How do you grip a patch of protein crowded with carboxylates, with a few greasy side chains showing between them? Acidic groups are costly to pull away from water, while hydrocarbon needs a close fit. That is the problem posed by this site on a NifU-family SUF system FeS assembly protein from candidate-phyla bacteria.

The target: MDDLYRSELMEIYKDPSHHGNLNNPSVVLEKQNAFCGDKLHLSIKIKNNIIEDAKFEGSLCFVSIIGAEFLIEEIIGKTIEEAKKIDQKKLLELINLNLSTSRVACATLTLKALQEALKKYDKKD

The starting design, an 85-residue minibinder: GPKVEVVEDKPQRIVIQAQLGELIYHLVIRKHMVIIFKAVLKGGRYISLFVAETKDRKNAGEKLSKNAEAAEAQRMAGATEKTFQ

This is the structural model for those sequences.
Amino acid sequence: MDDLYRSELMEIYKDPSHHGNLNNPSVVLEKQNAFCGDKLHLSIKIKNNIIEDAKFEGSLCFVSIIGAEFLIEEIIGKTIEEAKKIDQKKLLELINLNLSTSRVACATLTLKALQEALKKYDKKD
Amino acid sequence: GPKVEVVEDKPQRIVIQAQLGELIYHLVIRKHMVIIFKAVLKGGRYISLFVAETKDRKNAGEKLSKNAEAAEAQRMAGATEKTFQ
């Protein structure tokens, strides 16, 4: 990881664009990583089968915040079906870091929450 | 004048470098933010690298345009050329 990319990730971490909580979400999901203790609250707004917005908050480490930010950046504007196709391989490619196994669990916490949230949303519809 | 180059062009991320001698700007453009780095290089190494500006994009999910961002990088590098030279 070069100095420029490291500085970029630090800027994202300092002021995450998607940090927060949506006022009127279509679906909410809380998830905790049993290995590192991270706790995530994910709120998603869906309109006409398109993910309009998403925000996250919680007790999250650096890698978990980066994972959440990159995932949300990727899913906004996508259909539910397109968002469901995002897997761990794609997310890790977007993050572009060499992560240990435990850090991969942190990086993918929000992805697992998204997958569960979309299943929950589909059951309501 | 400054040498402007698009060094990465992906749907989620565009990176533009504008170099004027030892002074380098890196514009890292993401869908929801732009981070502008100012750096000084000597002998191929950064002797300084810091965030000059961080901007939220007002229309999240707006498509990235390398041509528009390259024009912005050119304008920024030109504006600071007089300060550094």
């Amino acid at each position: 990881m070069d100095d420029l990319y490291r500085s970029e990730l630090m800027e994202i971490y300092k002021d995450p664009s998607h940090h927060g909580n949506l006022n009127n979400p279509s679906v909410v999901l809380e998830k905790q990583n049993a290995f590192c203790g991270d706790k995530l609250h994910l709120s998603i707004k869906i309109k006409n089968n398109i993910i309009e917005d998403a925000k996250f908050e919680g007790s999250l480490c650096f890698v978990s915040i980066i994972g959440a930010e990159f995932l949300i950046e990727e899913i906004i504007g996508k259909t539910i079906e397109e968002a469901k196709k995002i897997d761990q391989k794609k997310l890790l490619e977007l993050i572009n870091l060499n992560l240990s196994t435990s850090r991969v669990a942190c990086a993918t916490l929000t992805l697992k929450a998204l997958q569960e949230a979309l299943k929950k949303y589909d059951k309501k519809d | 004048g400054p040498k402007v180059e698009v060094v990465e062009d992906k749907p989620q991320r565009i990176v533009i470098q504008a170099q004027l001698g030892e002074l380098i700007y890196h514009l890292v453009i993401r869908k929801h933010m732009v981070i502008i780095f100012k750096a000084v290089l000597k002998g191929g190494r950064y002797i300084s690298l810091f965030v000059a500006e961080t901007k939220d994009r007002k229309n999240a999910g707006e498509k990235l345009s390398k041509n528009a961002e390259a024009a912005e990088a050119q304008r920024m590098a030109g504006a600071t050329e007089k300060t550094f030279q």

Every structure and every shift in binding here is computed, not measured.

The binder starts with a β-sheet laid against the target's helices. Its F37 rests on target L4, S7 and E8, its R13 and R30 both form salt bridges with E8, and its loop residues K31 and H32 lean on target E73. All changes below are to the binder, and each variant is built on, and compared with, the best design so far.

Is it true that R13Y/H26W/I35R would leave binding unaffected?

Result: Yes, predicted binding is essentially unaffected. Binder position 13 gives up its salt bridge to target E8, while the new R35 makes one. W26 covers target M1 as well as L4, but the pose shifts and the binder's R30 and K31 lose E73. Gains and losses may cancel, and the starting design stays.

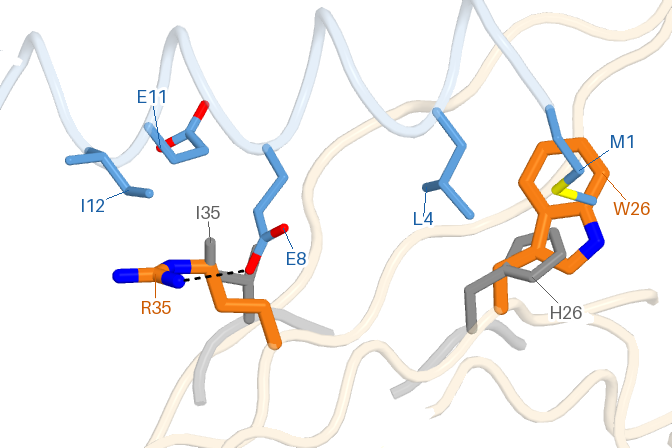
I35R and H26W near target M1, L4, E8 and E11, with old side chains gray, new ones orange and target residues blue. Each close-up shows one of several predicted models, with close polar atoms joined by dashes; the text follows the consensus of the predictions, so the two can differ.

Could I35A give the binder a tighter hold?

Result: No, the predicted hold is looser. From strand 4, isoleucine lies against target E8 and E11, which alanine's methyl group cannot reach. Binder L49 also slips off target D3 and L4.

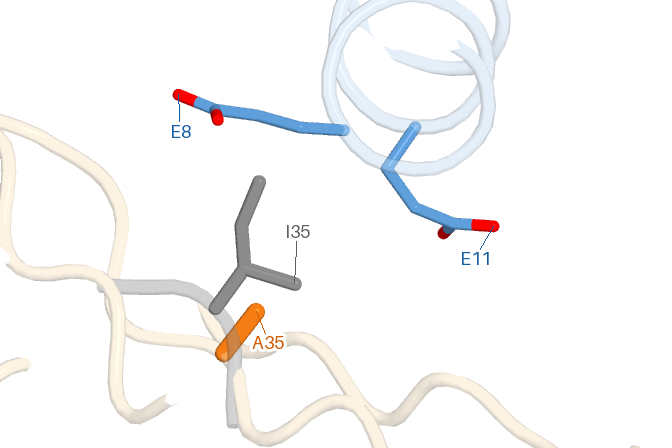
I35A beside target E8 and E11.

Briefly: M33R/S48I/E53K and binding?

Result: A large predicted improvement. On strand 4, methionine only grazed the target, whereas R33 lies along its I12, hydrogen-bonds to S17 and the D15 backbone, and pairs with E69. On strand 5, K53 replaces an acid and bridges to target E11, while I48 brushes L4 and S7. Added positive charge plausibly suits this acidic surface, though this variant cannot divide the credit. All three changes carry forward.

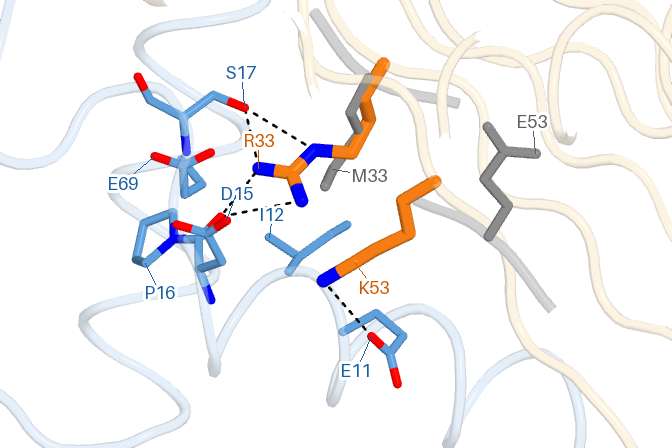
M33R and E53K among target E11, I12, D15, S17 and E69.

Would G43D likely compromise the binder's hold?

Result: Yes, and severely in the prediction. This loop glycine makes no lasting contact, yet with aspartate the complex can no longer be modelled reliably. Perhaps the loop needs glycine's backbone freedom, or the extra negative charge is unwelcome.

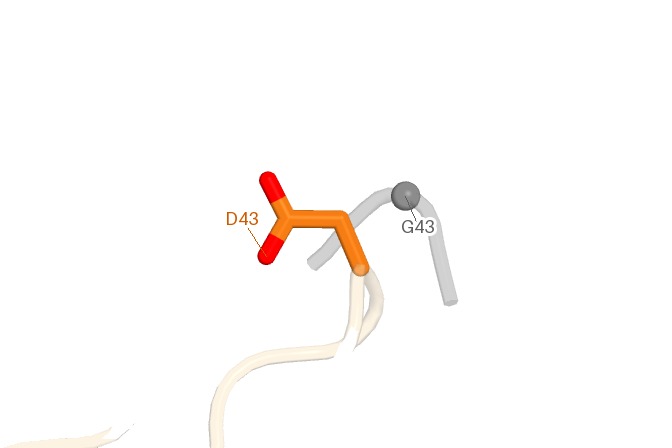
G43D, with no target residue near enough to draw.

Is it true that F37P would leave binding unaffected?

Result: No, predicted binding drops sharply. The phenylalanine on strand 4 now spans target L4, S7, E8 and E11. Proline removes that ring along with a backbone NH, probably disturbing the sheet too, and no dependable binding arrangement emerges.

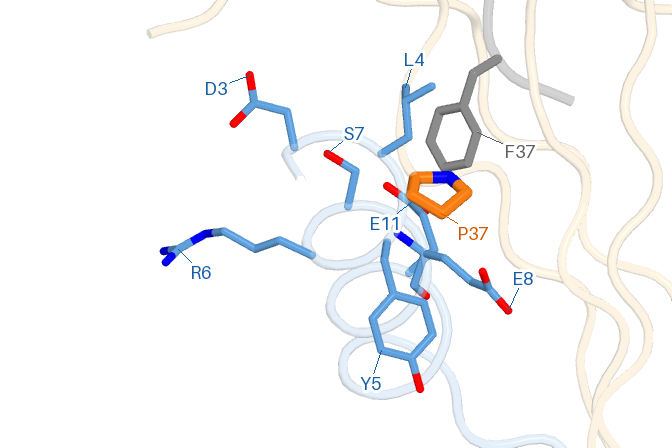
F37P, laid onto the earlier design's pose, near target L4, S7, E8 and E11.

Could F37Y tighten the hold?

Result: No, the modelled hold is far looser. Tyrosine keeps target L4 and S7 and hydrogen-bonds to the E8 backbone, but it loses E11, and binder Y46 loses its backbone bond to target D3. The spot seems too snug for even an added hydroxyl.

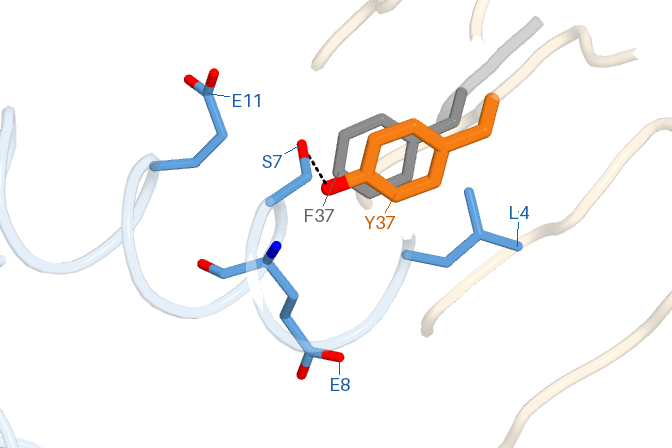
F37Y against target L4, S7, E8 and E11.

Briefly: R13N/F37I/R57E and binding?

Result: Predicted binding is badly impaired, and the binder's placement becomes uncertain. The changes remove the arginine that pairs with target E8, swap the central ring for a smaller branched group, and reverse a loop charge away from the interface. Any of them could contribute.

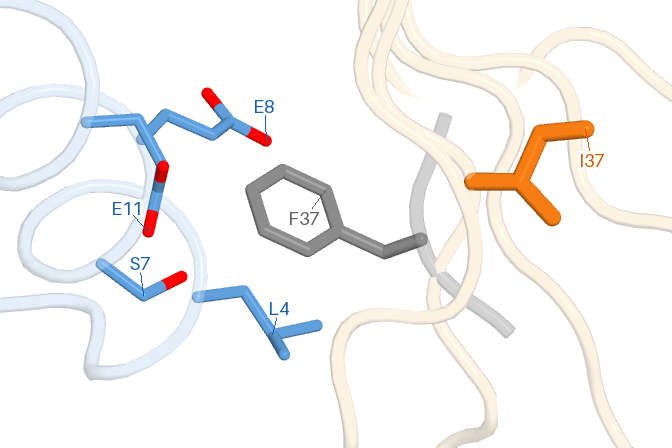
F37I near target L4, S7, E8 and E11.

Would I35T likely compromise the hold?

Result: Unlikely; the hold is predicted to tighten. Threonine gives up isoleucine's remaining contact, with target E11. Nearby, binder K31 and H32 gain hydrogen bonds to target E73, as R30 releases it and H32 loses a bond to H18. Threonine keeps the β-branching that suits strands, which alanine lacks, and its smaller size may let that loop settle. I35T carries forward.

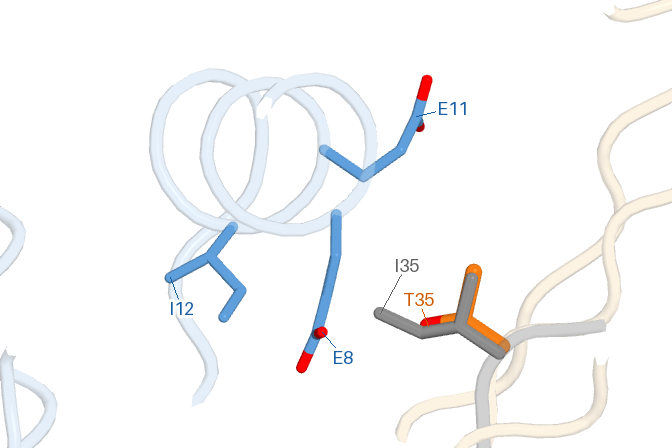
I35T beside target E8, E11 and I12.

Is it true that R45K would leave binding unaffected?

Result: No, predicted binding drops. Arginine on strand 5 forms a salt bridge with target D3, which the shorter lysine only skims. Binder K31 also loses its backbone bond to target E73, and R33 its pairing with E69.

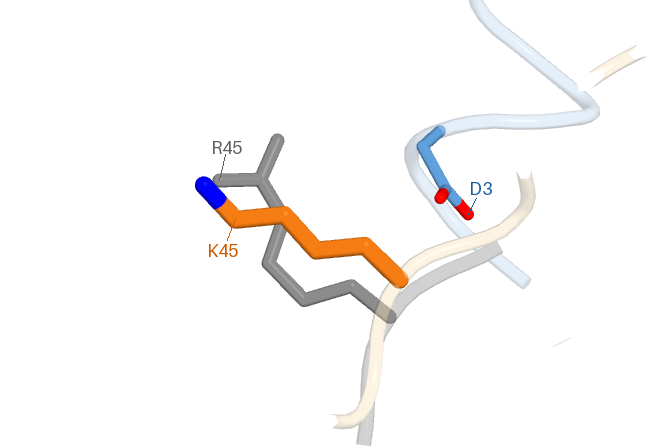
R45K beside target D3.

Could T35F give a tighter hold?

Result: No, the computed hold loosens. Phenylalanine reaches target E8, E11 and I12, where threonine stood clear, but the hydrogen bonds from binder K31 and H32 to target E73 disappear. The added contact apparently does not repay that loss.

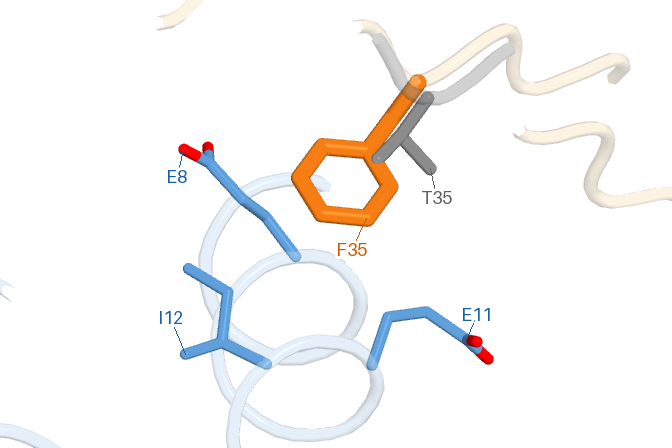
T35F against target E8, E11 and I12.

Briefly: K53A and binding?

Result: It impairs predicted binding. By now the lysine bridges to both E11 and D15 on the target, and alanine reaches neither. Loop bonds to target E73 are lost too. This suggests that K53 earns part of the earlier three-change gain.

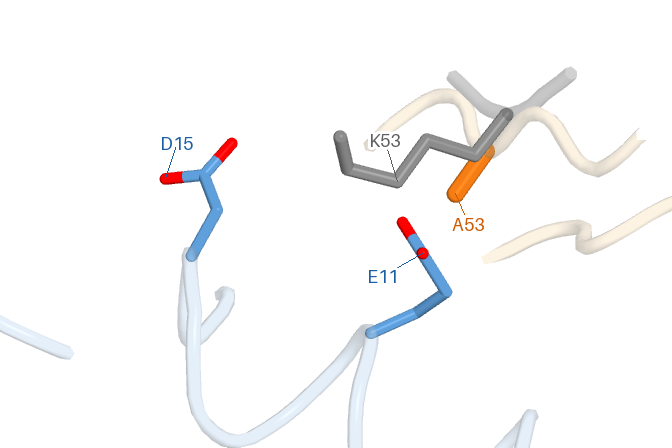
K53A near target E11 and D15.

Would I48V likely compromise the hold?

Result: Yes, the prediction is a weaker hold. Both side chains merely graze target L4 and S7, so the local contacts explain little. Farther off, binder K55 leaves target S17, while H32 picks up I76.

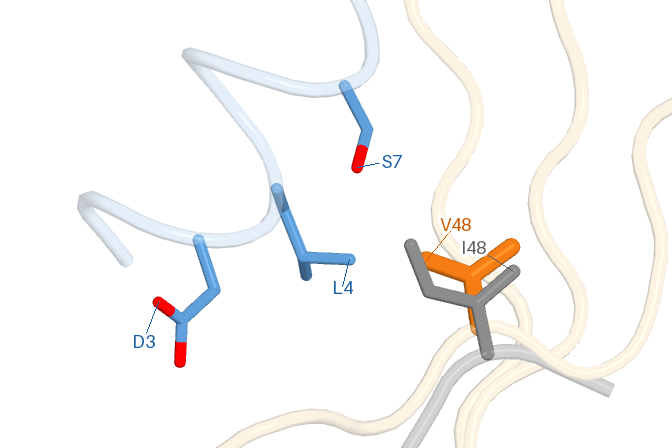
I48V near target D3, L4 and S7.

Is it true that Q74M would leave binding unaffected?

Result: No, predicted binding rises. The position is in the binder's second helix, and neither side chain makes a lasting contact with the target. Methionine might steady the binder's own fold, but the contacts offer no explanation. Q74M carries forward.

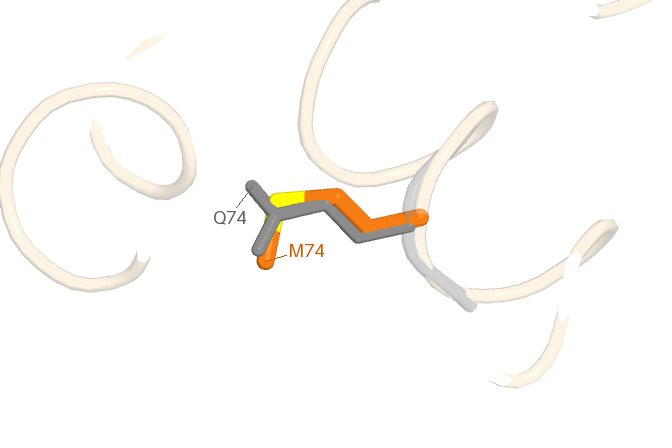
Q74M, with no target residue within drawing distance.

Could R33K give a tighter hold?

Result: No, the modelled hold is looser. Lysine keeps the charge, still lies along target I12 and bonds to the backbone of E11 and D15, but it misses S17. Binder F37 also loses target L4. Arginine's broad guanidinium group seems better at bonding to D15 and S17 together.

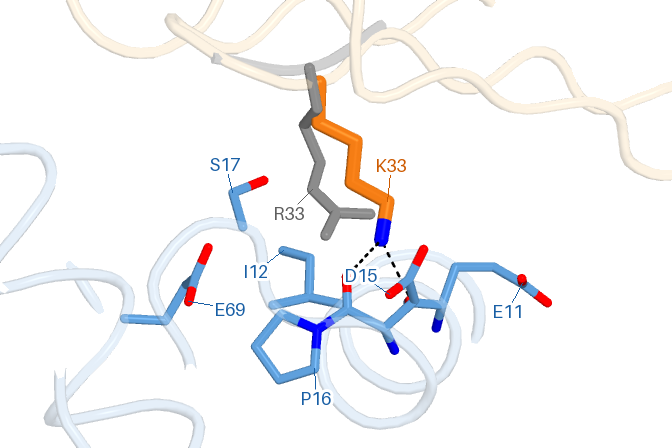
R33K among target E11, I12, D15 and S17.

Briefly: R45K, now with M74 in place, and binding?

Result: Essentially no predicted effect. In this background the arginine itself only skims target D3, as lysine does. The earlier penalty may have depended on a salt bridge that is no longer there to lose. The best design so far keeps R45.

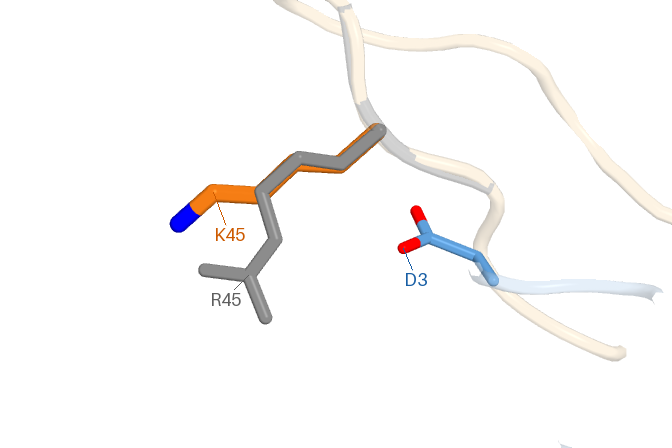
R45K near target D3, in the design carrying M74.

Would V28R/R30E/H32N likely compromise the hold?

Result: Yes, drastically in the prediction, with no trustworthy placement of the binder. On strand 3, V28 sat against target E8, while R30 paired with E8 and covered F70. In the next loop, H32 engaged target S17, H18 and E73. An acid at position 30 probably repels E8, but the three changes cannot be separated.

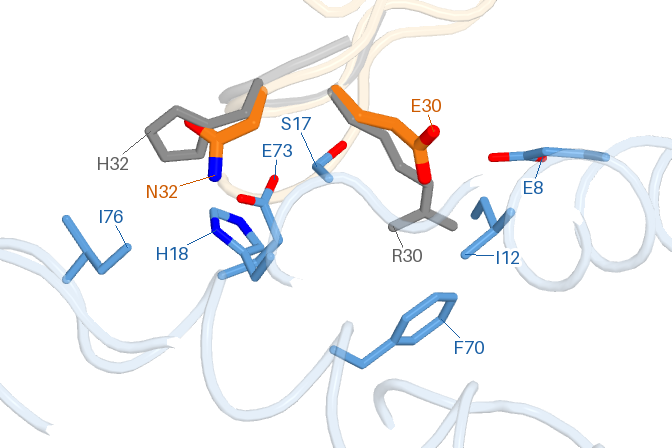
R30E and H32N, laid onto the earlier design's pose, near target E8, H18, F70 and E73.

Is it true that R13W would leave binding unaffected?

Result: No, predicted binding falls steeply. From strand 2, arginine lies against target Y5 and pairs with E8. Tryptophan does neither, making only glancing contact with F70 and L94. The earlier R13Y may have been tolerated because R35 took over the salt bridge, and here nothing replaces it.

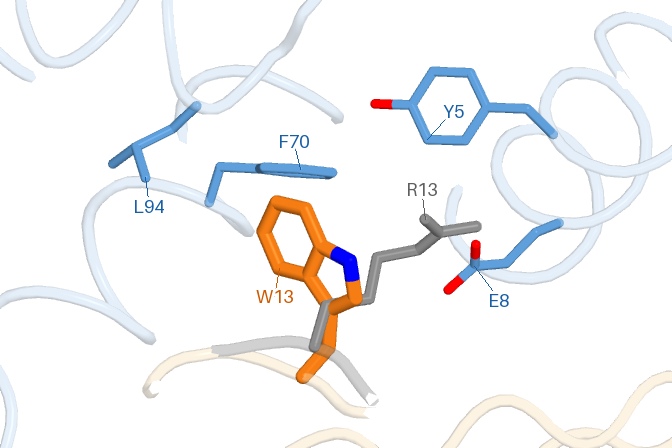
R13W among target Y5, E8, F70 and L94.

Could Y46A give a tighter hold?

Result: No, the predicted hold stays similar. Alanine on strand 5 keeps the backbone hydrogen bond to target D3 and still touches L4, so the ring seems dispensable. With no gain, Y46 stays.

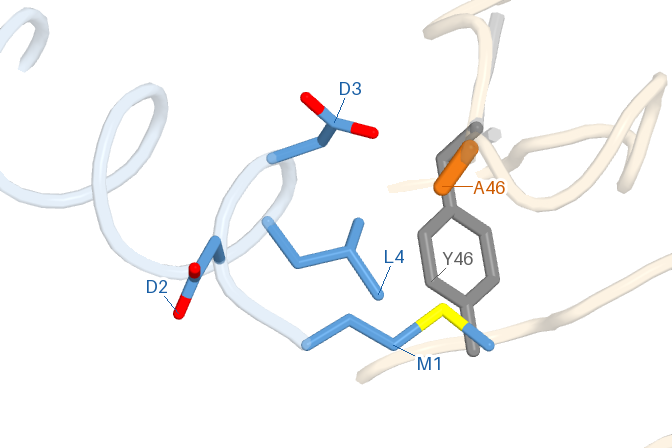
Y46A beside target M1, D2, D3 and L4.

Briefly: R33Q and binding?

Result: It impairs predicted binding. Shorter and uncharged, glutamine only brushes target E11, I12 and D15, losing arginine's bonds to S17 and the D15 backbone. Since lysine also falls short, reach and hydrogen-bond geometry probably matter here as well as charge.

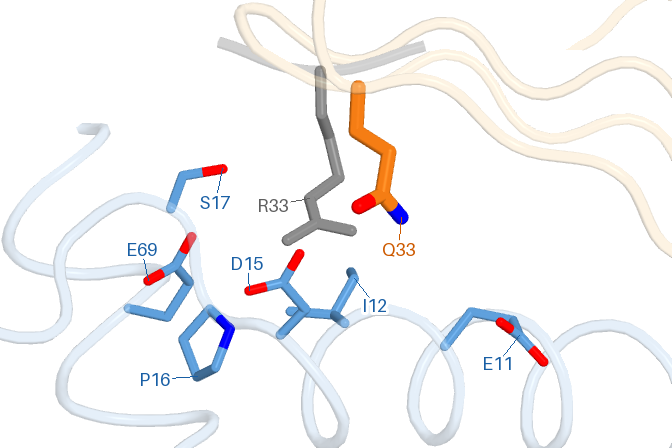
R33Q near target E11, I12, D15 and S17.

The best design overall carries M33R/I35T/S48I/E53K/Q74M. It is predicted to bind far better than the start, with a confidently modelled interface.

Its sequence: GPKVEVVEDKPQRIVIQAQLGELIYHLVIRKHRVTIFKAVLKGGRYIILFVAKTKDRKNAGEKLSKNAEAAEAMRMAGATEKTFQ

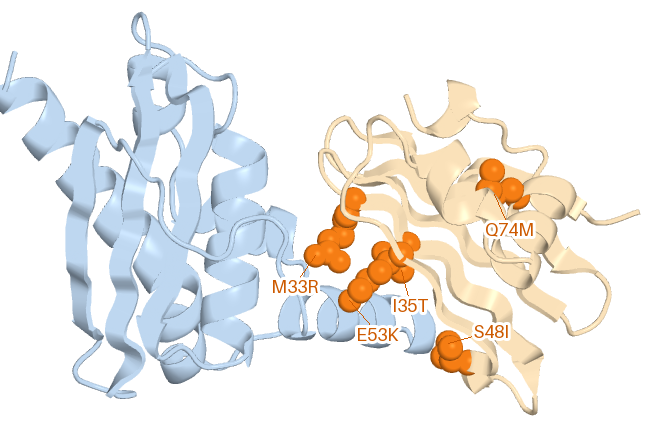
The final complex, with the target pale blue, the binder pale orange and side chains that differ from the start as orange spheres.

So what does this target want? The predictions favor a plain aromatic ring at binder position 37, lying across target L4, S7, E8 and E11, with long positive side chains around it. Those are arginine at 13 for Y5 and E8, arginine at 33 for I12, D15 and S17, and lysine at 53 for E11. Binder R30, against target E8 and F70, and the K31–H32 loop, against E73, also look worth keeping, though none is tested alone.

At the binder's margins, the predictions favor small, β-branched threonine at 35, isoleucine over valine at 48, glycine at 43 and methionine at 74. Position 46 seems to need mainly its backbone, and arginine at 45 appears to matter only when it reaches target D3. They disfavor proline or tyrosine at 37, alanine or phenylalanine at 35, shorter side chains at 33, and giving up a salt bridge without a replacement. Every variant that adds an acid to the binder is also predicted to fare far worse, though none isolates charge as the cause.